# Fitting a nanobody to an HTH HARE-type domain

How can one binder suit both an acidic helix with hydrophobic patches and neighbouring loops rich in glycine and arginine? That is the problem posed by this HTH HARE-type domain-containing protein from Phycisphaerales.

Target sequence: MSRALVRVSYQDLVAEMRRRQRSVGALEAKRAKLLKQLRELDRTIKTLAGKGTGAPSARGGGRAKNAMTLTQALEKVLSNKTMTVTDAADAVKDAGYRTNSNNFRTQVNIALIKSGKFKRVGRGQYTVK

Starting nanobody: QVKLEESGGGSVQAGGSLRLSCAASGHIYNLIGMGWFRQVPGKEREGVARIGRKYGITWYADSVRDRFTISQDNAKNTVYLQMNSLKLEDTAIYYCTLEFRDRFYDGGYHDVWGQGTQVTVSS

In silico complex, binder last:
Amino acid sequence: MSRALVRVSYQDLVAEMRRRQRSVGALEAKRAKLLKQLRELDRTIKTLAGKGTGAPSARGGGRAKNAMTLTQALEKVLSNKTMTVTDAADAVKDAGYRTNSNNFRTQVNIALIKSGKFKRVGRGQYTVK
Amino acid sequence: QVKLEESGGGSVQAGGSLRLSCAASGHIYNLIGMGWFRQVPGKEREGVARIGRKYGITWYADSVRDRFTISQDNAKNTVYLQMNSLKLEDTAIYYCTLEFRDRFYDGGYHDVWGQGTQVTVSS
Repeated sequence: MSRALVRVSYQDLVAEMRRRQRSVGALEAKRAKLLKQLRELDRTIKTLAGKGTGAPSARGGGRAKNAMTLTQALEKVLSNKTMTVTDAADAVKDAGYRTNSNNFRTQVNIALIKSGKFKRVGRGQYTVK
Repeated sequence: QVKLEESGGGSVQAGGSLRLSCAASGHIYNLIGMGWFRQVPGKEREGVARIGRKYGITWYADSVRDRFTISQDNAKNTVYLQMNSLKLEDTAIYYCTLEFRDRFYDGGYHDVWGQGTQVTVSS
């Protein structure tokens, strides 16, 4: 009994790759959902347990709740210093400014230009007025 | 999974000095900042000092500015709080705090706190 080689069309390969990509995407979504559920359980456990260590639970927050506004944080890190927009964005995060924005560098750029508290002193470089 | 070890607390007379230490170990690859909070019994916790891991940018509460100095040794993953010119009102439980950036947590940030160390300032 002779066995012919099975030809796999380009269309069949693309279809299989697409199916595998969808499967990975589905697993990632399930993982994200499970992580969310785990965080909810952690919060409930800490509420019910009332541990006497005095340690607060980890705080998840999609919001950038900050003790300072972005402009105030920029004033702090640029005090007597000159930075690019990118370096200023990194510095305010190191100073404790929390953000989940995918466009945070753009938000920093806008704050540097529009707030009236910063001057440009070179190509893309800023400091406090 | 994250472990921290606090040390350096105790009793001292007003005007004296103490040095707190906090060493982080375990799964600390996303550690972005370290610092201290303090709590006087019956009062809310307040931030004392913080240092960013990448650039070493510091923050201090106004009540401790110029008396307390925060520093870090990144090779040892350890943060220090030098507390000078201690006052009666500095008496509190001091909690080491570790700040993490982790995109899988709700909001992308979480904090880990130590069990606390007592600092007592007497006249």

All structures and outcomes here come from computer prediction, not from experiment. Residues are numbered sequentially along each chain, and substitutions always belong to the nanobody. Each mutant is compared with the template, the best design so far. Initially, the nanobody's CDR2 loop sits over target Asp94, while CDR3 meets target Arg98 and Asn100.

## CDR2 and the acidic helix

Q: What does Arg50Asp + Gly108Asp do?

A: It is predicted to weaken binding greatly. Binder Arg50 hydrogen-bonds to the backbone of target Asp94, and Gly108 grazes target Asn100. The mutant cannot be placed reliably, possibly because the acidic helix repels the added carboxylates.

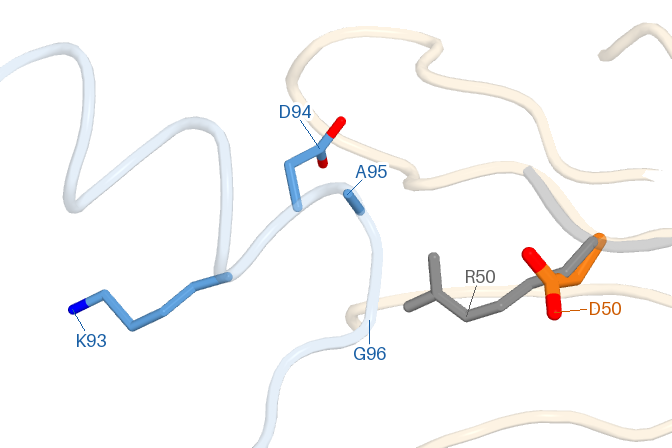
Arg50Asp overlaid on the template pose, old side chain gray and new orange, with target Lys93 to Gly96 blue. The close-ups each come from a single predicted structure, whose polar contacts are dashed; the text counts only contacts that most of the models share.

Q: How does Tyr55Trp + Asp106Pro fare?

A: The pair is predicted to strengthen binding and becomes the template. Tyr55 rests on target Asp90 and Asp94; in a shifted pose, the broader indole also covers target Met83, Asp87 and Ala91. Pro106 in CDR3 gains packing against target Leu35, so either substitution may help.

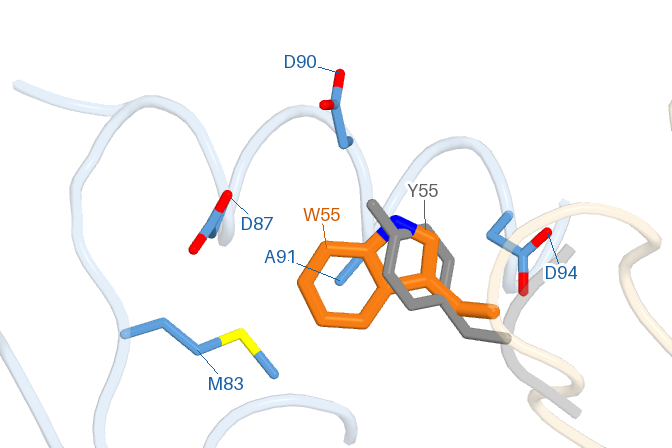
Tyr55Trp with target Met83, Asp87, Asp90, Ala91 and Asp94.

Q: And Gly107Ser + His110Leu, over in CDR3?

A: Predicted binding is about unchanged, so the template stays. Serine keeps glycine's backbone hydrogen bond to target Asn100. Leu110 reaches target Ile45, whereas histidine has no lasting partner, but brings no evident benefit.

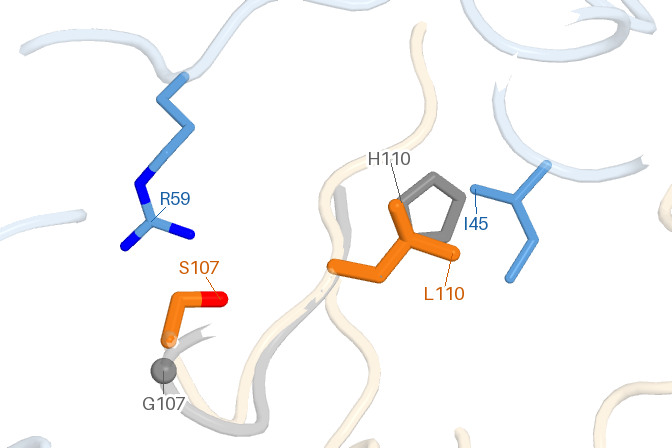
Gly107Ser + His110Leu, overlaid in the new pose, with target Ile45 and Arg59.

Q: What follows from Arg50Tyr + Arg103Ile + Phe104Tyr?

A: Binding is predicted to weaken sharply, and no dependable pose emerges. In the template, binder residues 103 and 104 contact target Arg31. Both mutants lacking Arg50 fare badly, suggesting that its bond to target Asp94 matters, though neither isolates it.

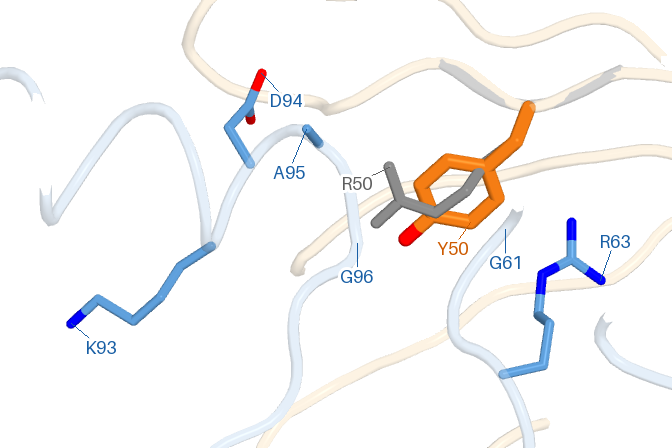
Arg50Tyr overlaid on the template pose, with target Arg63 and Lys93 to Gly96.

Q: What about Ile57Phe + Trp59Asn + Gly107Ser?

A: This mutant is predicted to strengthen binding and is carried forward. Phe57 keeps isoleucine's contacts with target Ala91 and Ala95 and adds packing on target Val77 and Asp94, plausibly filling a hydrophobic patch. Position 59 trades packing on target Arg59 for a hydrogen bond to the target's Ala95 backbone. Ser107 loses its bond to target Asn100.

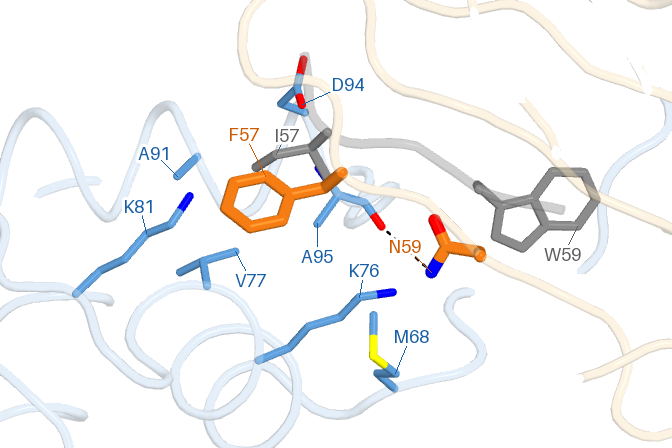
Ile57Phe + Trp59Asn with target Val77, Ala91, Asp94 and Ala95.

## Aromatic side chains across the interface

Q: Does Ile28Leu + Phe104Thr + His110Leu make a difference?

A: Predicted binding holds level, and the template is kept. Position 28 in CDR1 stays out of steady contact, threonine replaces phenylalanine against target Leu35, and Leu110 gains contact with target Arg59.

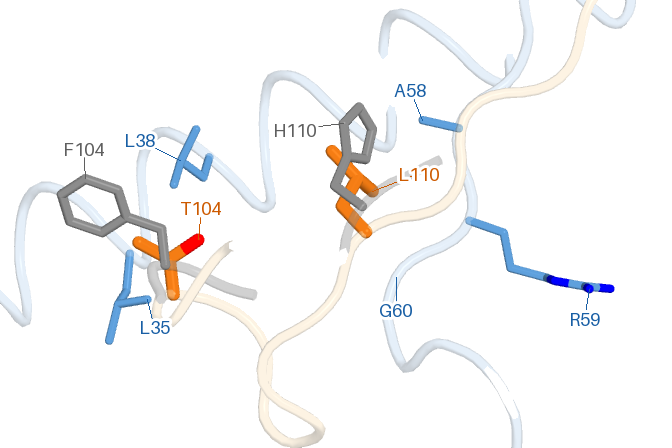
Phe104Thr + His110Leu with target Leu35, Leu38 and Arg59.

Q: What is the effect of Trp55Leu + Tyr105Ile + Ser107Gly?

A: It is predicted to weaken binding greatly. The smaller Leu55 retains target Ala91 and Asp94 but loses Met83, Asp87 and a hydrogen bond to Asp90. Ile105 exchanges tyrosine's hydrogen bond to target Asp42 for packing on target Leu38, while Gly107 remains peripheral. Reduced helix coverage is one likely cost.

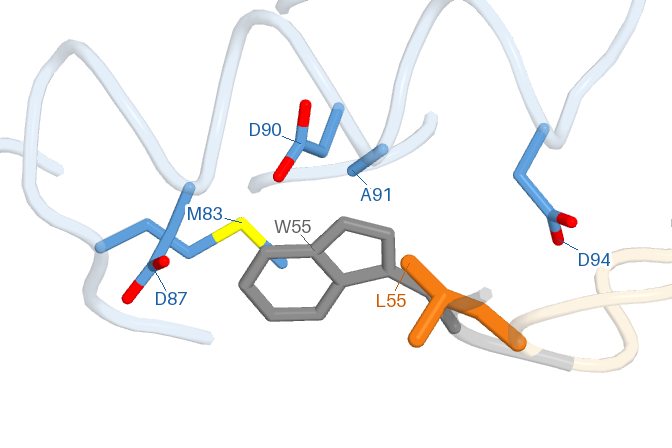
Trp55Leu with target Met83, Asp87, Asp90, Ala91 and Asp94.

Q: How does Phe57Tyr + Arg103Ile + Tyr105Trp compare?

A: Binding is predicted to weaken, although Tyr57 adds hydrogen bonds to the target's Lys81 and Val77 backbone. Trp105 loses the bond to target Asp42, and Ile103 loses faint contacts with target Asn100 and Asn102. These losses may outweigh the gain.

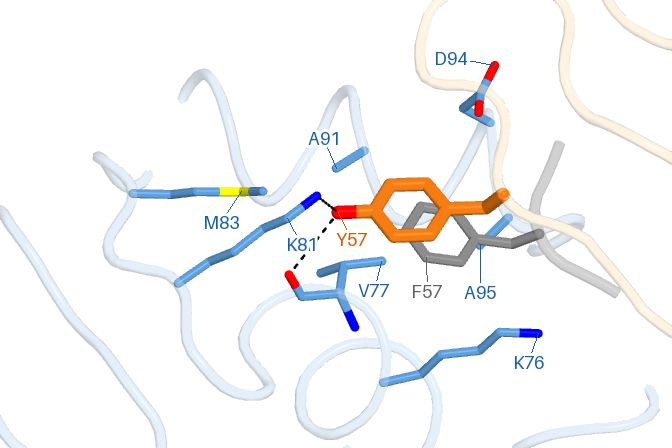
Phe57Tyr with target Val77, Lys81, Ala91 and Ala95.

## CDR3 and the target's loops

Q: What happens with Ile32Val + Phe104Arg + His110Leu?

A: Together they are predicted to strengthen binding, giving a new template. Val32 in CDR1 still grazes target Asp94, Arg104 leaves target Leu35, and Leu110 lies against target Arg59. As the pose adjusts, binder Arg103 hydrogen-bonds to target Asn100 and framework Leu4 meets target Pro56. His110Leu also appears in the neutral mutants, so it seems insufficient alone.

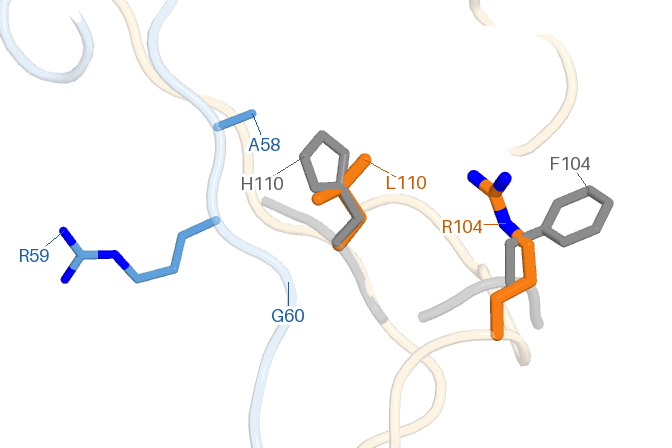
Phe104Arg + His110Leu, overlaid in the new pose, with target Ala58 to Gly60.

Q: What does Arg103Thr + Ser107Asp + Asp111Ser do?

A: It is predicted to weaken binding markedly. Thr103 keeps a backbone bond but loses arginine's wider network with target Asn100, Ser101 and Asn102. Asp107 drops a backbone bond to target Gly62, and neutral Ser111 cannot keep the salt bridge to target Arg98. Any of these could contribute.

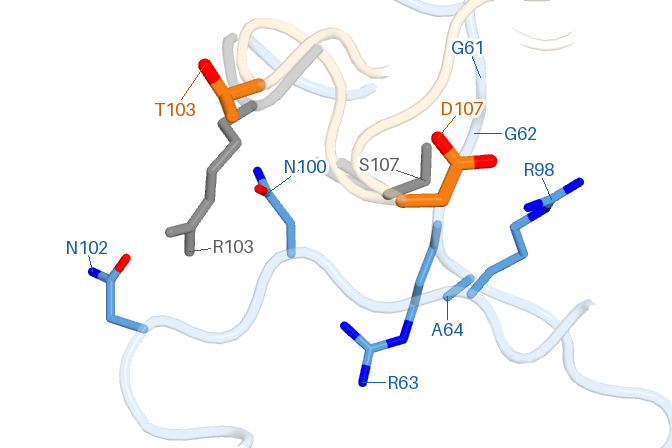
Arg103Thr + Ser107Asp with target Gly61, Gly62, Asn100 and Asn102.

Q: And Gly52Asn + Asn59Ser + Ser107Gly?

A: Much weaker binding is predicted, in a different pose. Asn52 meets target Met68 and takes over Asn59's bond to target Ala95, Ser59 turns to the backbone of target Lys65 and Asn66, and Gly107 leaves target Gly61 and Gly62. Perhaps the template pose has no room for a side chain at 52.

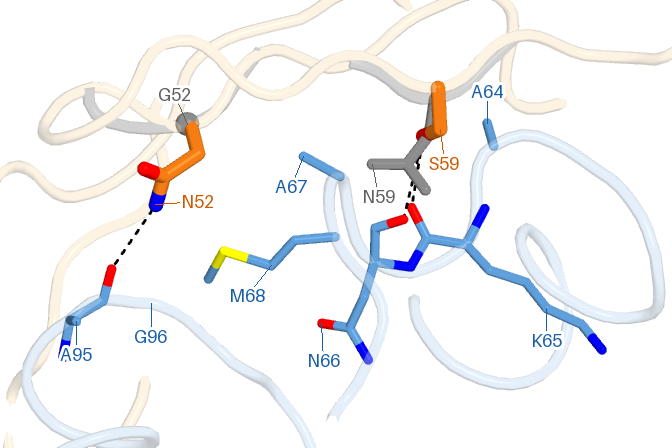
Gly52Asn + Asn59Ser, overlaid in the new pose, with target Lys65, Asn66, Met68 and Ala95.

Q: How does Arg101Ile + Pro106Arg + Ser107His fare?

A: This set is predicted to weaken binding. Nonpolar Ile101 loses arginine's hydrogen bond to the target's Thr99 backbone. Arg106 and His107 abandon target Gly61 and Gly62 and only brush target Asn100, suggesting that compact residues suit this glycine-rich stretch.

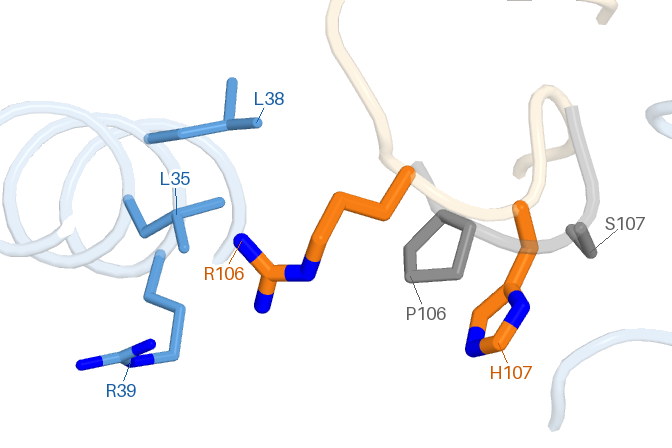
Pro106Arg + Ser107His, overlaid in the new pose, with target Leu35, Leu38 and Arg39.

## The combined CDR2 and CDR3 surface

Q: What comes of Trp55Leu + Arg103Glu?

A: Binding is predicted to weaken greatly, and the nanobody docks differently. Leu55 sits by target Lys76 and Ala95, away from tryptophan's patch. Glu103 loses the network around target Asn100 and lands near target Asp90, where like charges probably repel.

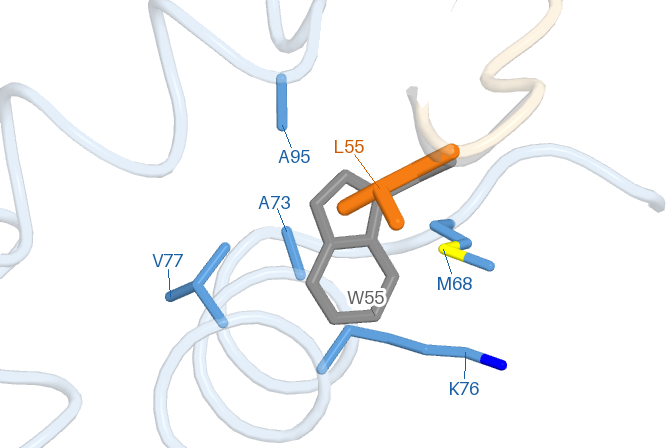
Trp55Leu, overlaid in the new pose, with target Lys76, Val77 and Ala95.

Q: What about Arg53Tyr + Gly108Gln?

A: The pair is predicted to weaken binding severely. Local contacts explain little: Tyr53 keeps the backbone bond to target Asp94, and Gln108 loses only glancing contact with target Thr99 and Asn100. The pose moves, however, costing binder Arg103 its backbone bond to target Asn100.

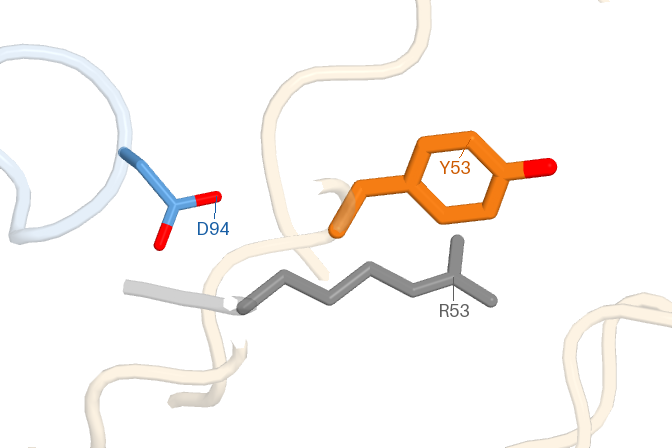
Arg53Tyr beside target Asp94.

Q: Where does Asn59His + Pro106Leu lead?

A: It is predicted to weaken binding. His59 loses asparagine's bond to target Ala95. Leu106 exchanges target Gly62 for target Arg39 and a backbone bond to Asn100, while binder Arg103 loses part of its network there, apparently a poor trade.

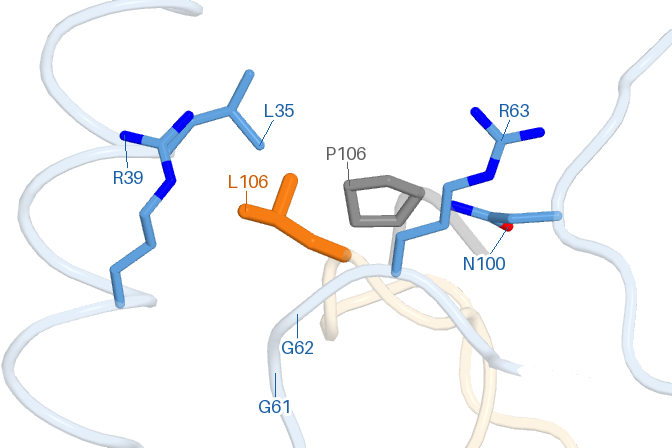
Pro106Leu with target Arg39, Gly62 and Asn100.

Q: How does Phe57Glu + Tyr105Gln compare?

A: Far weaker binding is predicted. In a new pose, Glu57 leaves the patch around target Val77 for target Ala67 and Met68, plausibly because a carboxylate is costly to bury. Gln105 loses tyrosine's contacts with target Gly60 and Asn100.

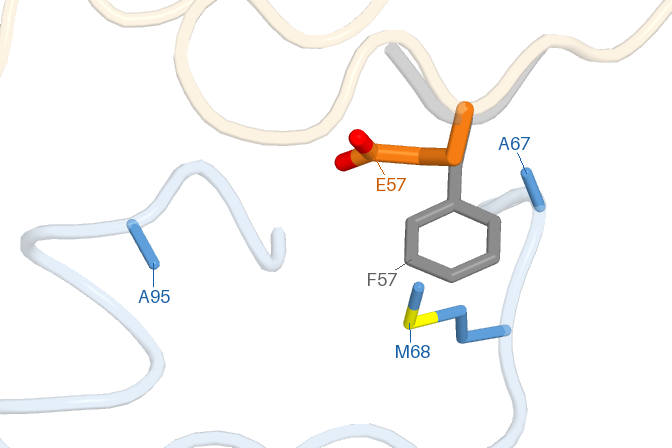
Phe57Glu, overlaid in the new pose, with target Ala67, Met68 and Ala95.

Q: What does Glu99Arg + Ser107Gln + Asp111Val do?

A: It is predicted to weaken binding greatly. Position 99, formerly grazing target Arg98, pairs with target Asp94 in a different pose. That salt bridge seems inadequate compensation: Val111 loses target Arg98 and Arg59, and Gln107 loses target Gly61 and Gly62.

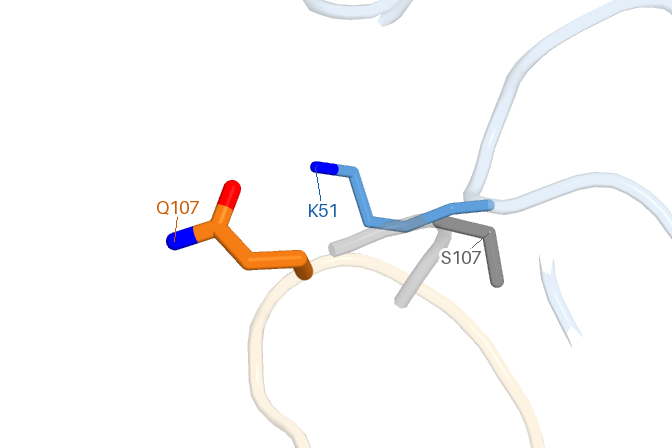
Ser107Gln, overlaid in the new pose, with target Lys51.

## The whole interface

The best design, predicted to bind far more strongly than the start, carries Ile32Val + Tyr55Trp + Ile57Phe + Trp59Asn + Phe104Arg + Asp106Pro + Gly107Ser + His110Leu.

Its sequence: QVKLEESGGGSVQAGGSLRLSCAASGHIYNLVGMGWFRQVPGKEREGVARIGRKWGFTNYADSVRDRFTISQDNAKNTVYLQMNSLKLEDTAIYYCTLEFRDRRYPSGYLDVWGQGTQVTVSS

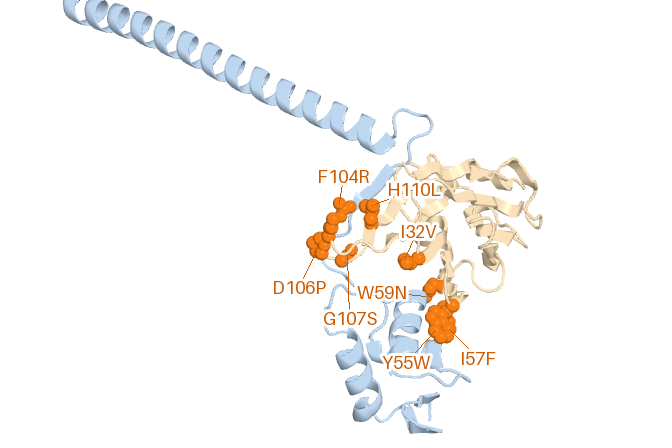
The final complex, target pale blue and binder pale orange, with substituted side chains as orange spheres.

Because substitutions come in groups, individual roles are inferred. The predictions favor a CDR2 whose backbone surrounds target Asp94, with large aromatics, Trp55 and Phe57, covering the adjacent helical surface, and Arg50 and Asn59 donating hydrogen bonds to target backbone.

In CDR3, they favor Arg101 and Arg103 as donors to the loop around target Asn100, compact Pro106 and Ser107 against the target's glycines, and acidic Asp111 opposite target Arg98. They argue against shrinking binder position 55, placing acids at 50, 57 or 103, and enlarging Gly52 or Gly108. New contacts offer little predicted benefit when they displace this arrangement.